# Mutating a minibinder against Deinococcus Immunity protein 10

The target was Immunity protein 10 from Deinococcus, possibly a single domain of it.

Target sequence: MSVRFVANALAVEDLPDVNTFLIALADNAEEPTHVLELQKALEVDEDDPDSDTYCLVLDGAATHYGGVRTCLLSGHSLVLRLDDEAAGALGIDSFEIELDLAEEERAVLRSGLARLFWGDRLEPGELVLA

Starting binder: MKFTKRSFYKALEEVLKGKPGTSTILLESYGYIKDYHDKGRIPTREELIERVKKDRKEIKERGGILPPLSDEELVEILEKVMEN

Folding the sequences together gives this model.
């Protein structure tokens, strides 16, 4: 139960109008068939209990707040393994994404993931951003 | 009851029924509709069309990810989301 695709499109954006830091990976920028988004509030909002964690959005609609157990970025490979709750909600255990992206884009992704998971409770070795 | 990013995506998931629709444009659309809801009204179809066209142009110009949906399809989806 893995989602696998080759990502050749990356967006890493601050969207202040919607209080969101967005990371998006897609297999095509204009006609995607697979898109993974990771969204985190720019500012914690006391009126939104979900604003202190990230959200996974699969293919524009299926969502789960939190749930990444492992994030392994190495070279041209990104693997996200999900905890049981997220896997049940999304119907998948992991994302296995090959990164057909330039070195500069992969560096932007790496920094974005570090920011996204900052303060998260991943164990040593479960967040690897090489 | 409450119009939040969570309730927007829940409604969106029902309307899309697994079609790939994600992009920055759907997230920006949430913000646009939320601004209207905070003011106690709903955008018209004409207002939605104008906003979707503007957002698509801006996202495309900066190399962002666009949904595989026409402007008309996006507006129809957003109208259905607002009906929920």
């Amino acid at each position: 139960m893995s989602v696998r695709f080759v990502a050749n499109a990356l967006a890493v954006e601050d969207l202040p109008d919607v209080n969101t830091f967005l990371i998006a990976l897609a297999d095509n920028a204009e006609e995607p068939t697979h898109v993974l988004e990771l969204q985190k509030a720019l500012e914690v909002d006391e009126d939104d209990p979900d604003s202190d964690t990230y959200c996974l959005v699969l293919d524009g609609a299926a969502t789960h707040y939190g749930g990444v157990r492992t994030c392994l970025l190495s070279g041209h490979s990104l693997v996200l393994r999900l905890d049981d709750e997220a896997a049940g909600a999304l119907g998948i255990d992991s994302f296995e994404i090959e990164l057909d992206l330039a070195e500069e884009e992969r560096a932007v992704l790496r920094s974005g993931l570090a920011r996204l998971f900052w303060g998260d409770r991943l164990e040593p070795g479960e967040l690897v951003l090489a | 009851m409450k119009f939040t990013k969570r309730s927007f995506y829940k409604a969106l998931e029902e309307v899309l029924k697994g079609k790939p629709g994600t992009s920055t444009i759907l997230l920006e659309s949430y913000g646009y509709i939320k601004d209207y809801h905070d003011k106690g009204r709903i955008p018209t179809r004409e207002e939605l069309i104008e906003r979707v066209k503007k957002d698509r142009k801006e996202i495309k110009e900066r190399g962002g990810i666009l949904p595989p949906l026409s402007d008309e399809e996006l507006v129809e989806i957003l109208e259905k989301v607002m009906e929920n």

All structures and outcomes here are computed predictions, and none was checked by experiment.

## S23→G and E28→Y

Both mutations were in the binder's second helix. S23 made a backbone hydrogen bond with target E37, and E28 sat near the like charge of target D17.

Predicted binding improved, and this variant became the baseline. Y28 packed against target L15, G23 only grazed the surface, and binder T24 picked up hydrogen bonds to target E37. Removing the repulsion and adding a hydrophobic contact plausibly helped, though the glycine may have contributed too.

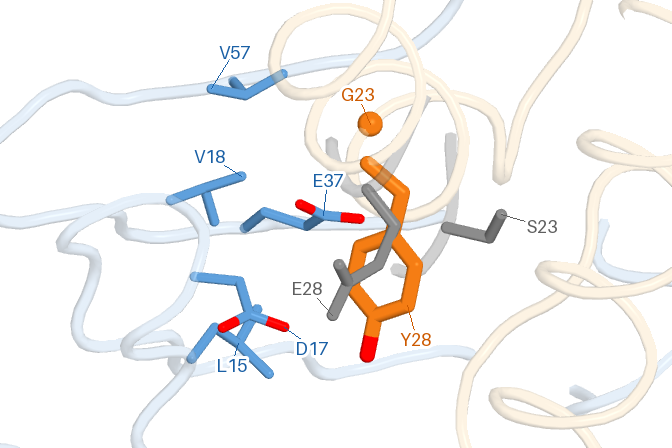
E28→Y and S23→G near target L15, D17 and E37, with old side chains gray, new ones orange and target residues blue. The close-ups each come from a single predicted structure, whose polar contacts are dashed; a bond that most other predictions lack is treated as absent in the text.

## L12→R and I65→H

L12, in the first helix, brushed target G60 and A61. Loop residue I65 packed on target A9, A26 and V35.

The modelled interface deteriorated sharply, leaving no reliable pose. Polar histidine probably suited that small, nonpolar patch poorly, but the long, charged arginine could also have interfered.

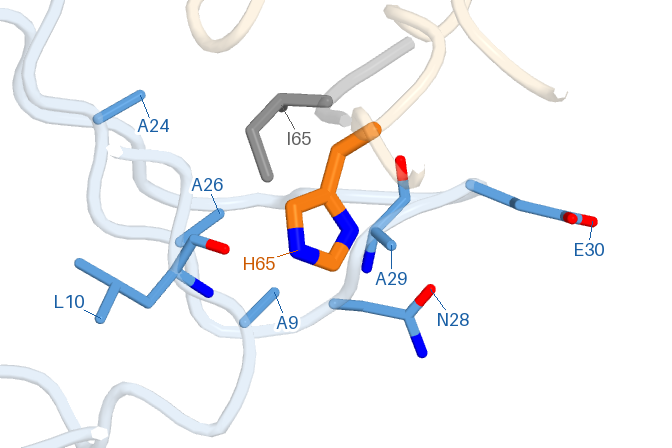
I65→H superposed on the baseline pose, near target A9, A24 and A26.

## Y9→I, L26→I, L27→K and L66→I

Y9 hydrogen-bonded to target Q39 and packed on V57, A61 and T63, while L26 skimmed target A61. L27 lay against target V18, T20 and Q39. L66 paired its backbone with target A29 and leaned on E30.

Predicted binding was greatly reduced, and the binder could not be placed with confidence. Losing the tyrosine hydroxyl and putting a charge against target V18 were both plausible causes.

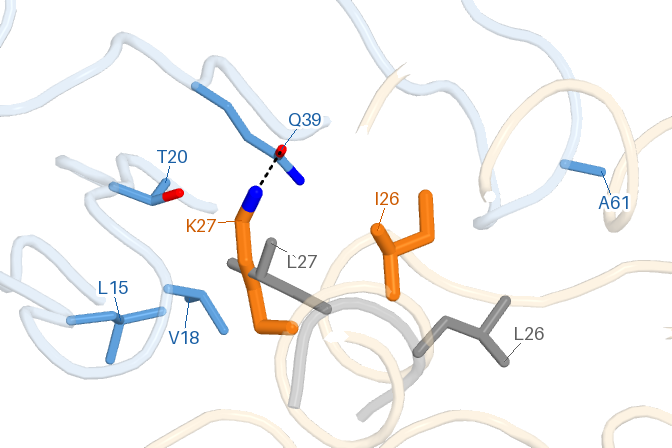
L27→K and L26→I with target L15, V18, T20, Q39 and A61.

## Y28→H and L66→N

Y28 rested on target L15, and L66 held the loop against target A29 and E30.

This variant fared far worse in the prediction, with no trustworthy pose. Both replacements were smaller or more polar, so lost hydrophobic packing may have been responsible.

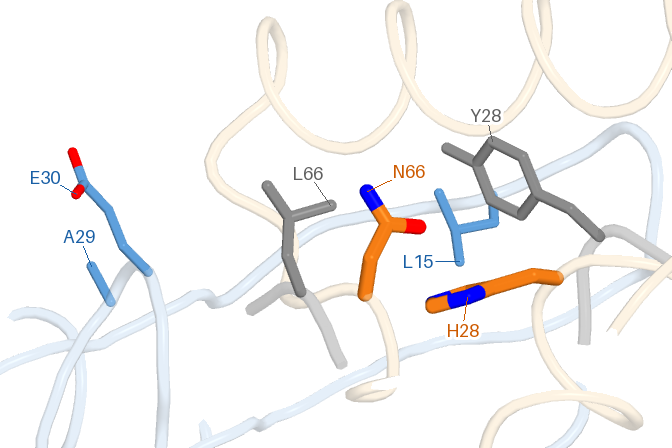
L66→N and Y28→H beside target A29, E30 and L15.

## G23→S, Y36→F, L66→N and M82→Q

G23 lightly touched target E37, Q39 and V57, and L66 contacted target A29 and E30. Y36 and M82 had no stable contact with the target.

The modelled interface was much poorer. S23 regained its backbone bond to target E37, but binder T24 lost a hydrogen bond to that residue. N66 kept the backbone pairing without packing on target E30. Either loss might have mattered.

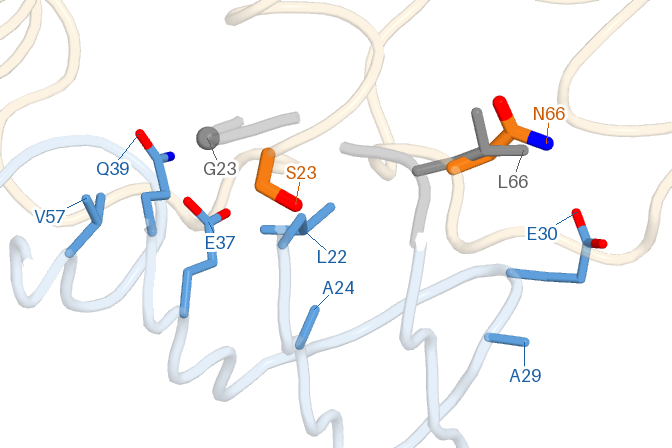
L66→N and G23→S with target A29, E30, E37, Q39 and V57.

## K5→Q

K5, early in the first helix, hydrogen-bonded to target Q39.

This single mutation improved predicted binding and was carried forward. Q5 bonded to target Y65 instead, and binder R6 gained a backbone hydrogen bond with the same tyrosine. Binder Y9 traded target V57 and A61 for C55. The shorter, neutral side chain apparently let the helix settle toward target Y65.

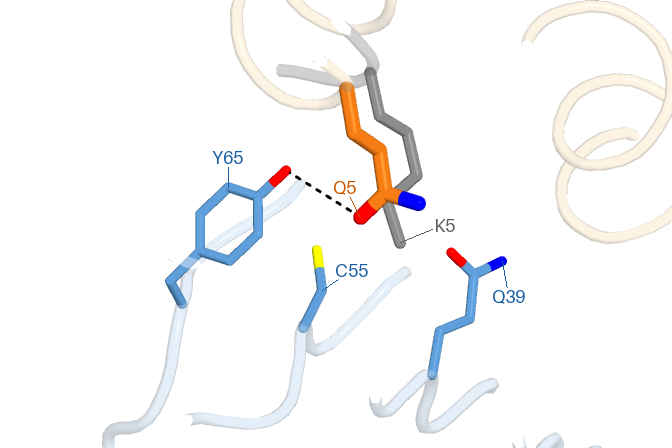
K5→Q among target Q39, C55 and Y65.

## Q5→L and R6→W

Both old residues hydrogen-bonded with target Y65. R6 also packed on that ring and formed a salt bridge with target D50.

Predicted binding dropped steeply, and no dependable pose emerged. Neither hydrophobic replacement could offer a positive charge to the target's acidic loop, which was a likely part of the problem.

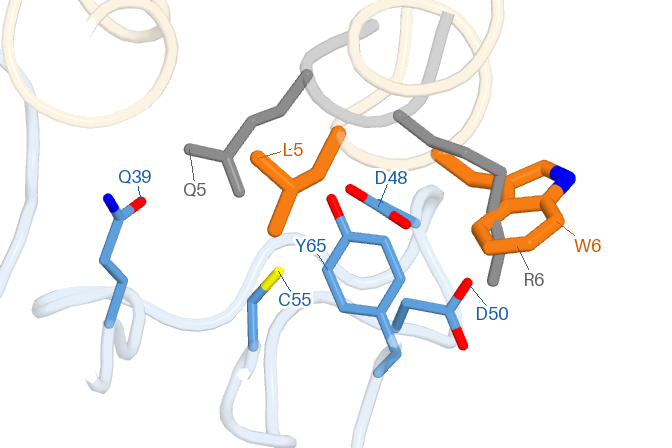
R6→W and Q5→L near target D48, D50 and Y65.

## R6→K, S7→D, G21→S and Y28→L

R6 engaged target D50 and Y65, while S7 had no lasting contact. G21 skimmed target P32, V35, D59 and G60, and Y28 packed on target L15 and V18.

The modelled interface deteriorated badly. K6 kept the salt bridge, and S21 made backbone bonds to target D59 and G60. However, the hydrogen bonds to target Y65 disappeared and L28 scarcely reached target V18. Those losses seem to have outweighed the gains.

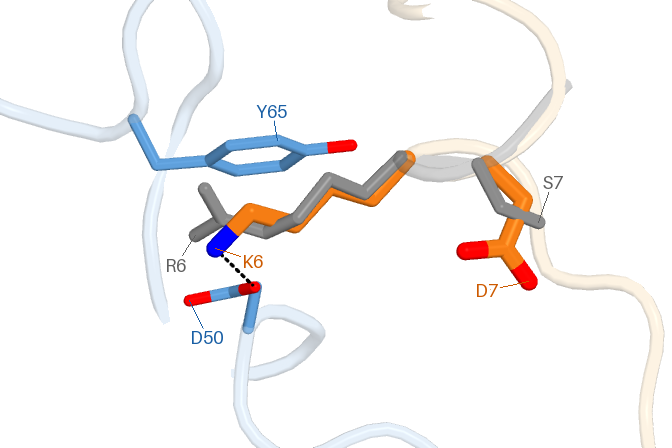
R6→K and S7→D beside target D50 and Y65.

## Q5→K and R6→K

Q5 and R6 shared target Y65, with R6 also reaching target D50.

The result was a large reduction in predicted binding. K5 returned to target Q39, and K6 retained the salt bridge and ring packing, but neither hydrogen-bonded to target Y65. Binder Y9 also left target C55. Positive charge alone appeared insufficient to seat this helix.

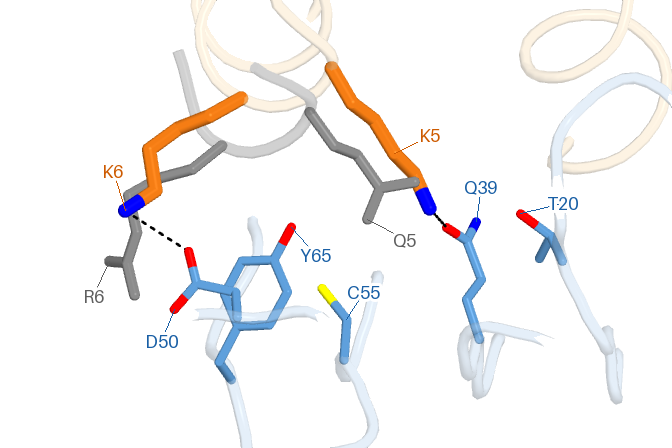
R6→K and Q5→K with target Q39, D50, C55 and Y65.

## R6→L, K17→T, G31→A and P68→F

R6 linked target D50 and Y65, K17 grazed target A61, and P68 sat against target P32. G31 had no consistent target contact.

Predicted binding was far weaker, with no convincing placement of the binder. Removal of the salt bridge was an obvious suspect, although phenylalanine could also have disturbed the loop that proline had stiffened.

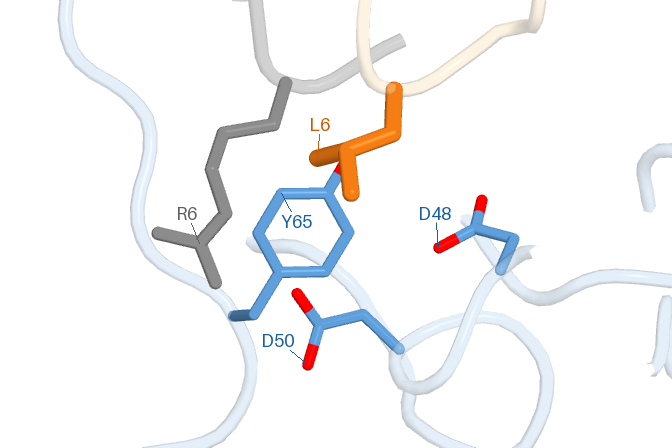
R6→L near target D48, D50 and Y65.

## Y9→I, P20→L, G21→K and T24→I

Y9 bonded to target Q39 and packed on C55 and T63. P20 lay on target P32, T33 and D59, with G21 lightly touching the same region. T24 packed on target L22 and hydrogen-bonded to E37.

The modelled interface worsened drastically, and no pose was reliable. The isoleucines removed hydrogen-bonding hydroxyls, and replacing both proline and glycine may have distorted the turn into the second helix.

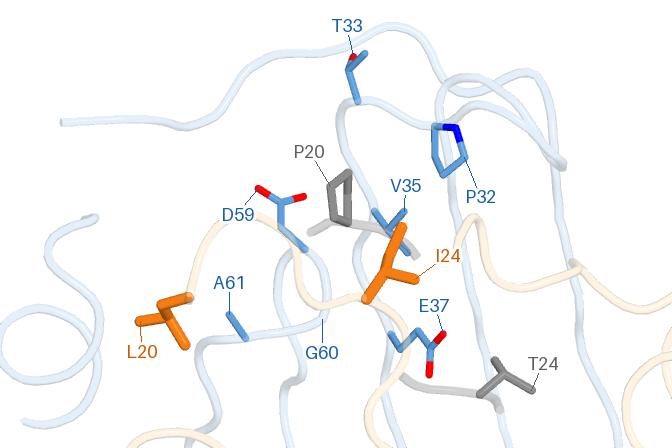
P20→L and T24→I superposed on the baseline pose, near target P32, T33, E37 and D59.

## L66→N

In the baseline, L66 made a backbone hydrogen bond with target A29.

On its own, this mutation strongly reduced predicted binding. N66 held no stable contact, binder P20 left target P32 and D59, and binder T22 lost its bond to target G60. In this setting, leucine may have helped position the loop, since asparagine has the same backbone groups available.

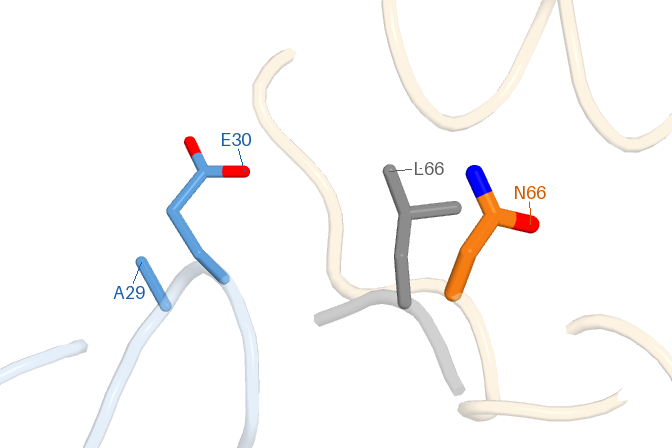
L66→N next to target A29 and E30.

## G23→E, L27→Q, R62→Q and P67→L

G23 made a backbone bond with target Q39, and L27 packed on target V18, T20 and Q39. R62, in the third helix, formed a salt bridge with target E13 and bonded to the backbone of D14. P67 brushed target E30.

Predicted binding fell heavily, leaving the pose uncertain. Glutamate may have been too large and too close to acidic target E37, while the glutamines gave up hydrophobic packing and a charge pair.

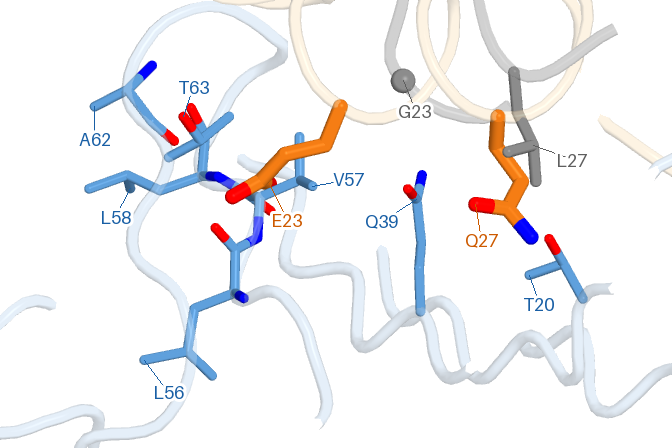
L27→Q and G23→E superposed on the baseline pose, near target T20, Q39 and V57.

## L12→A, L27→M, G63→I and L66→N

L12 had no persistent contact at this stage. L27 packed on target V18, T20 and Q39, G63 just reached target L10, and L66 paired with the backbone of target A29.

The modelled interface improved, and all these mutations entered the baseline. I63 packed on target A11, L15 and L22, while M27 added target L15 to the old leucine contacts. N66 kept the backbone pairing, packed on target E30 and bonded to its backbone.

Fuller coverage of the hydrophobic patch was a likely benefit. It may also have steadied the loop enough to accommodate N66, which had been costly alone, but no mutation could be credited individually.

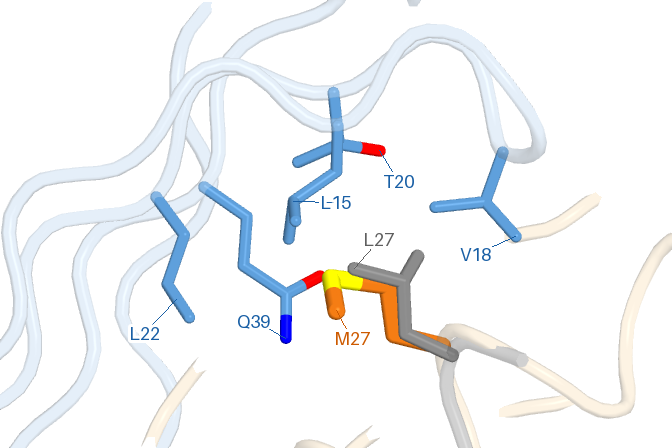
L27→M against target L15, V18, T20, L22 and Q39.

## Q5→W and I63→V

Q5 now only grazed target D48 and Y65, while I63 covered target A11, L15 and L22.

Predicted binding was much reduced. W5 packed on target Y65, but binder Y9 lost its packing on target Q39 and C55, and V63 no longer reached target A11. The bulky ring may have shifted the first helix, and valine may have underfilled the patch.

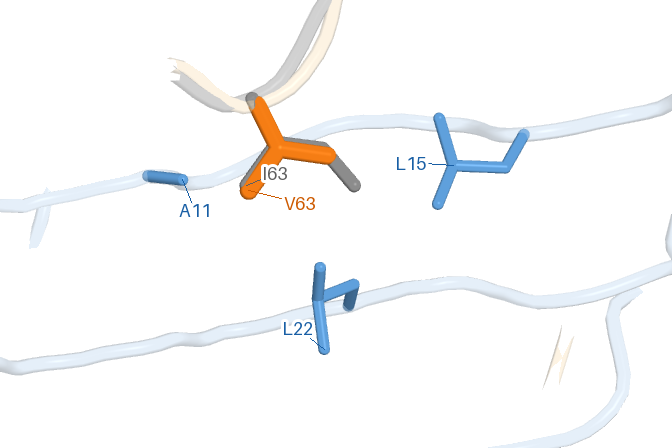
I63→V beside target A11, L15 and L22.

## Q5→K, G23→S, M27→L and I63→G

These mutations restored starting residues. Q5 lay loosely by target Y65 and G23 by target E37, while M27 and I63 converged on target L15.

The modelled interface deteriorated severely. K5 bonded to target Q39, S23 bonded to target E37, and binder R62 regained its salt bridge with target E13. But neither L27 nor G63 packed on target L15, and binder R6 lost its bond to target Y65. The recovered polar contacts apparently could not compensate.

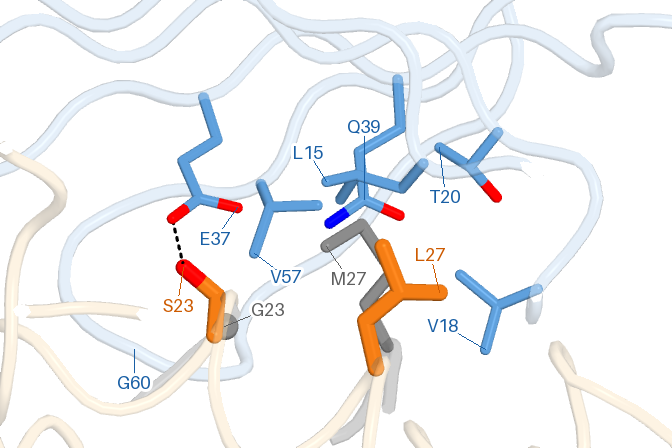
M27→L and G23→S with target L15, V18, E37, Q39 and V57.

## M27→L and M82→Q

M27 spanned target L15, V18, T20 and Q39. M82, in the fourth helix, was not in regular contact with the target.

Predicted binding was reduced. L27 packed only on target V18 and T20, and binder R62 also came off target L15. Since Q82 stayed out of the interface, losing methionine's reach at position 27 was the likelier cause, though an effect on the fold remained possible.

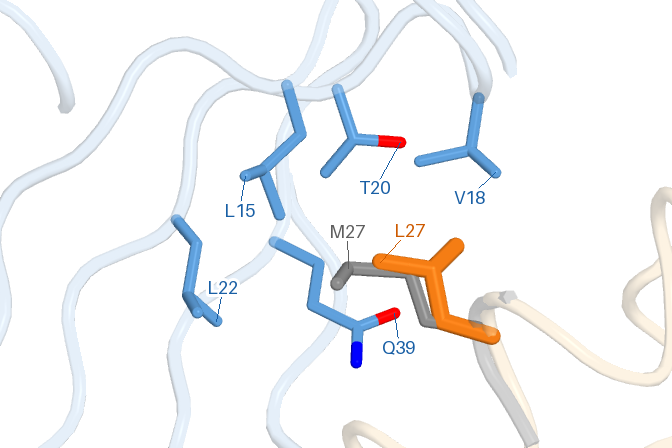
M27→L among target L15, V18, T20, L22 and Q39.

## K2→Q, Q5→D, G23→M and N66→S

K2 brushed target D47, Q5 brushed target D48 and Y65, and G23 sat lightly on target E37, Q39 and V57. N66 hydrogen-bonded to target A29 and E30.

The modelled interface became far worse, and the pose moved. M23 packed on target V57 and S66 kept only target A29, while binder R6 lost both target D50 and Y65. The added negative charge may have repelled the acidic loop, or M23 may have wedged the surfaces apart.

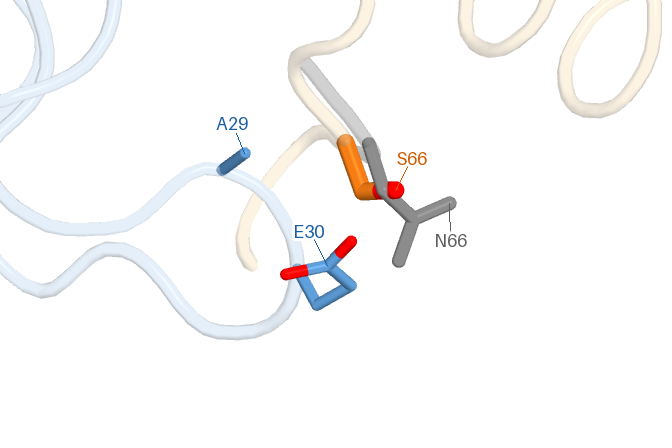
N66→S beside target A29 and E30.

## The best design

The best design came from the L12→A, L27→M, G63→I and L66→N variant, which also carried S23→G, E28→Y and K5→Q. Its predicted binding was much improved over the start, with a confidently modelled interface.

Final binder: MKFTQRSFYKAAEEVLKGKPGTGTILMYSYGYIKDYHDKGRIPTREELIERVKKDRKEIKERIGINPPLSDEELVEILEKVMEN

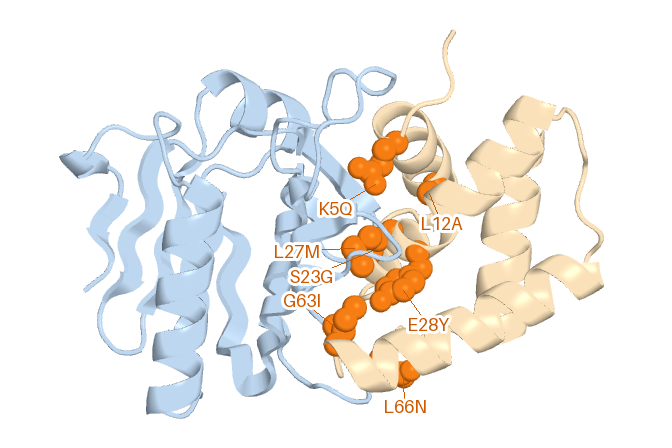
The final complex, with the target pale blue, the binder pale orange and side chains that differ from the start as orange spheres.

## What this target wants from a binder

The predictions favored generous hydrophobic coverage of target A11, L15, V18 and L22, supplied by a long, flexible M27, a branched I63 and an aromatic Y28. Binder I65 covered the neighboring patch of target A9, A24 and A26.

In the binder's first helix, they favored a neutral, polar Q5, with R6 bridging target D50 and Y65. Y9 provided both a hydroxyl for target Q39 and a ring for packing. In the second helix, glycine at 23 and threonine at 24 fitted beside target E37. Binder position 66 paired its backbone with target A29, but asparagine was favored there only alongside the mutations that extended the hydrophobic packing.

The predictions argued against acidic side chains near target D17 or the D47–D50 loop, bulk at binder position 23, and shorter or polar residues over the hydrophobic patches. Most of these preferences were inferred from combined mutations, so they apply more securely to the arrangement as a whole than to any one position.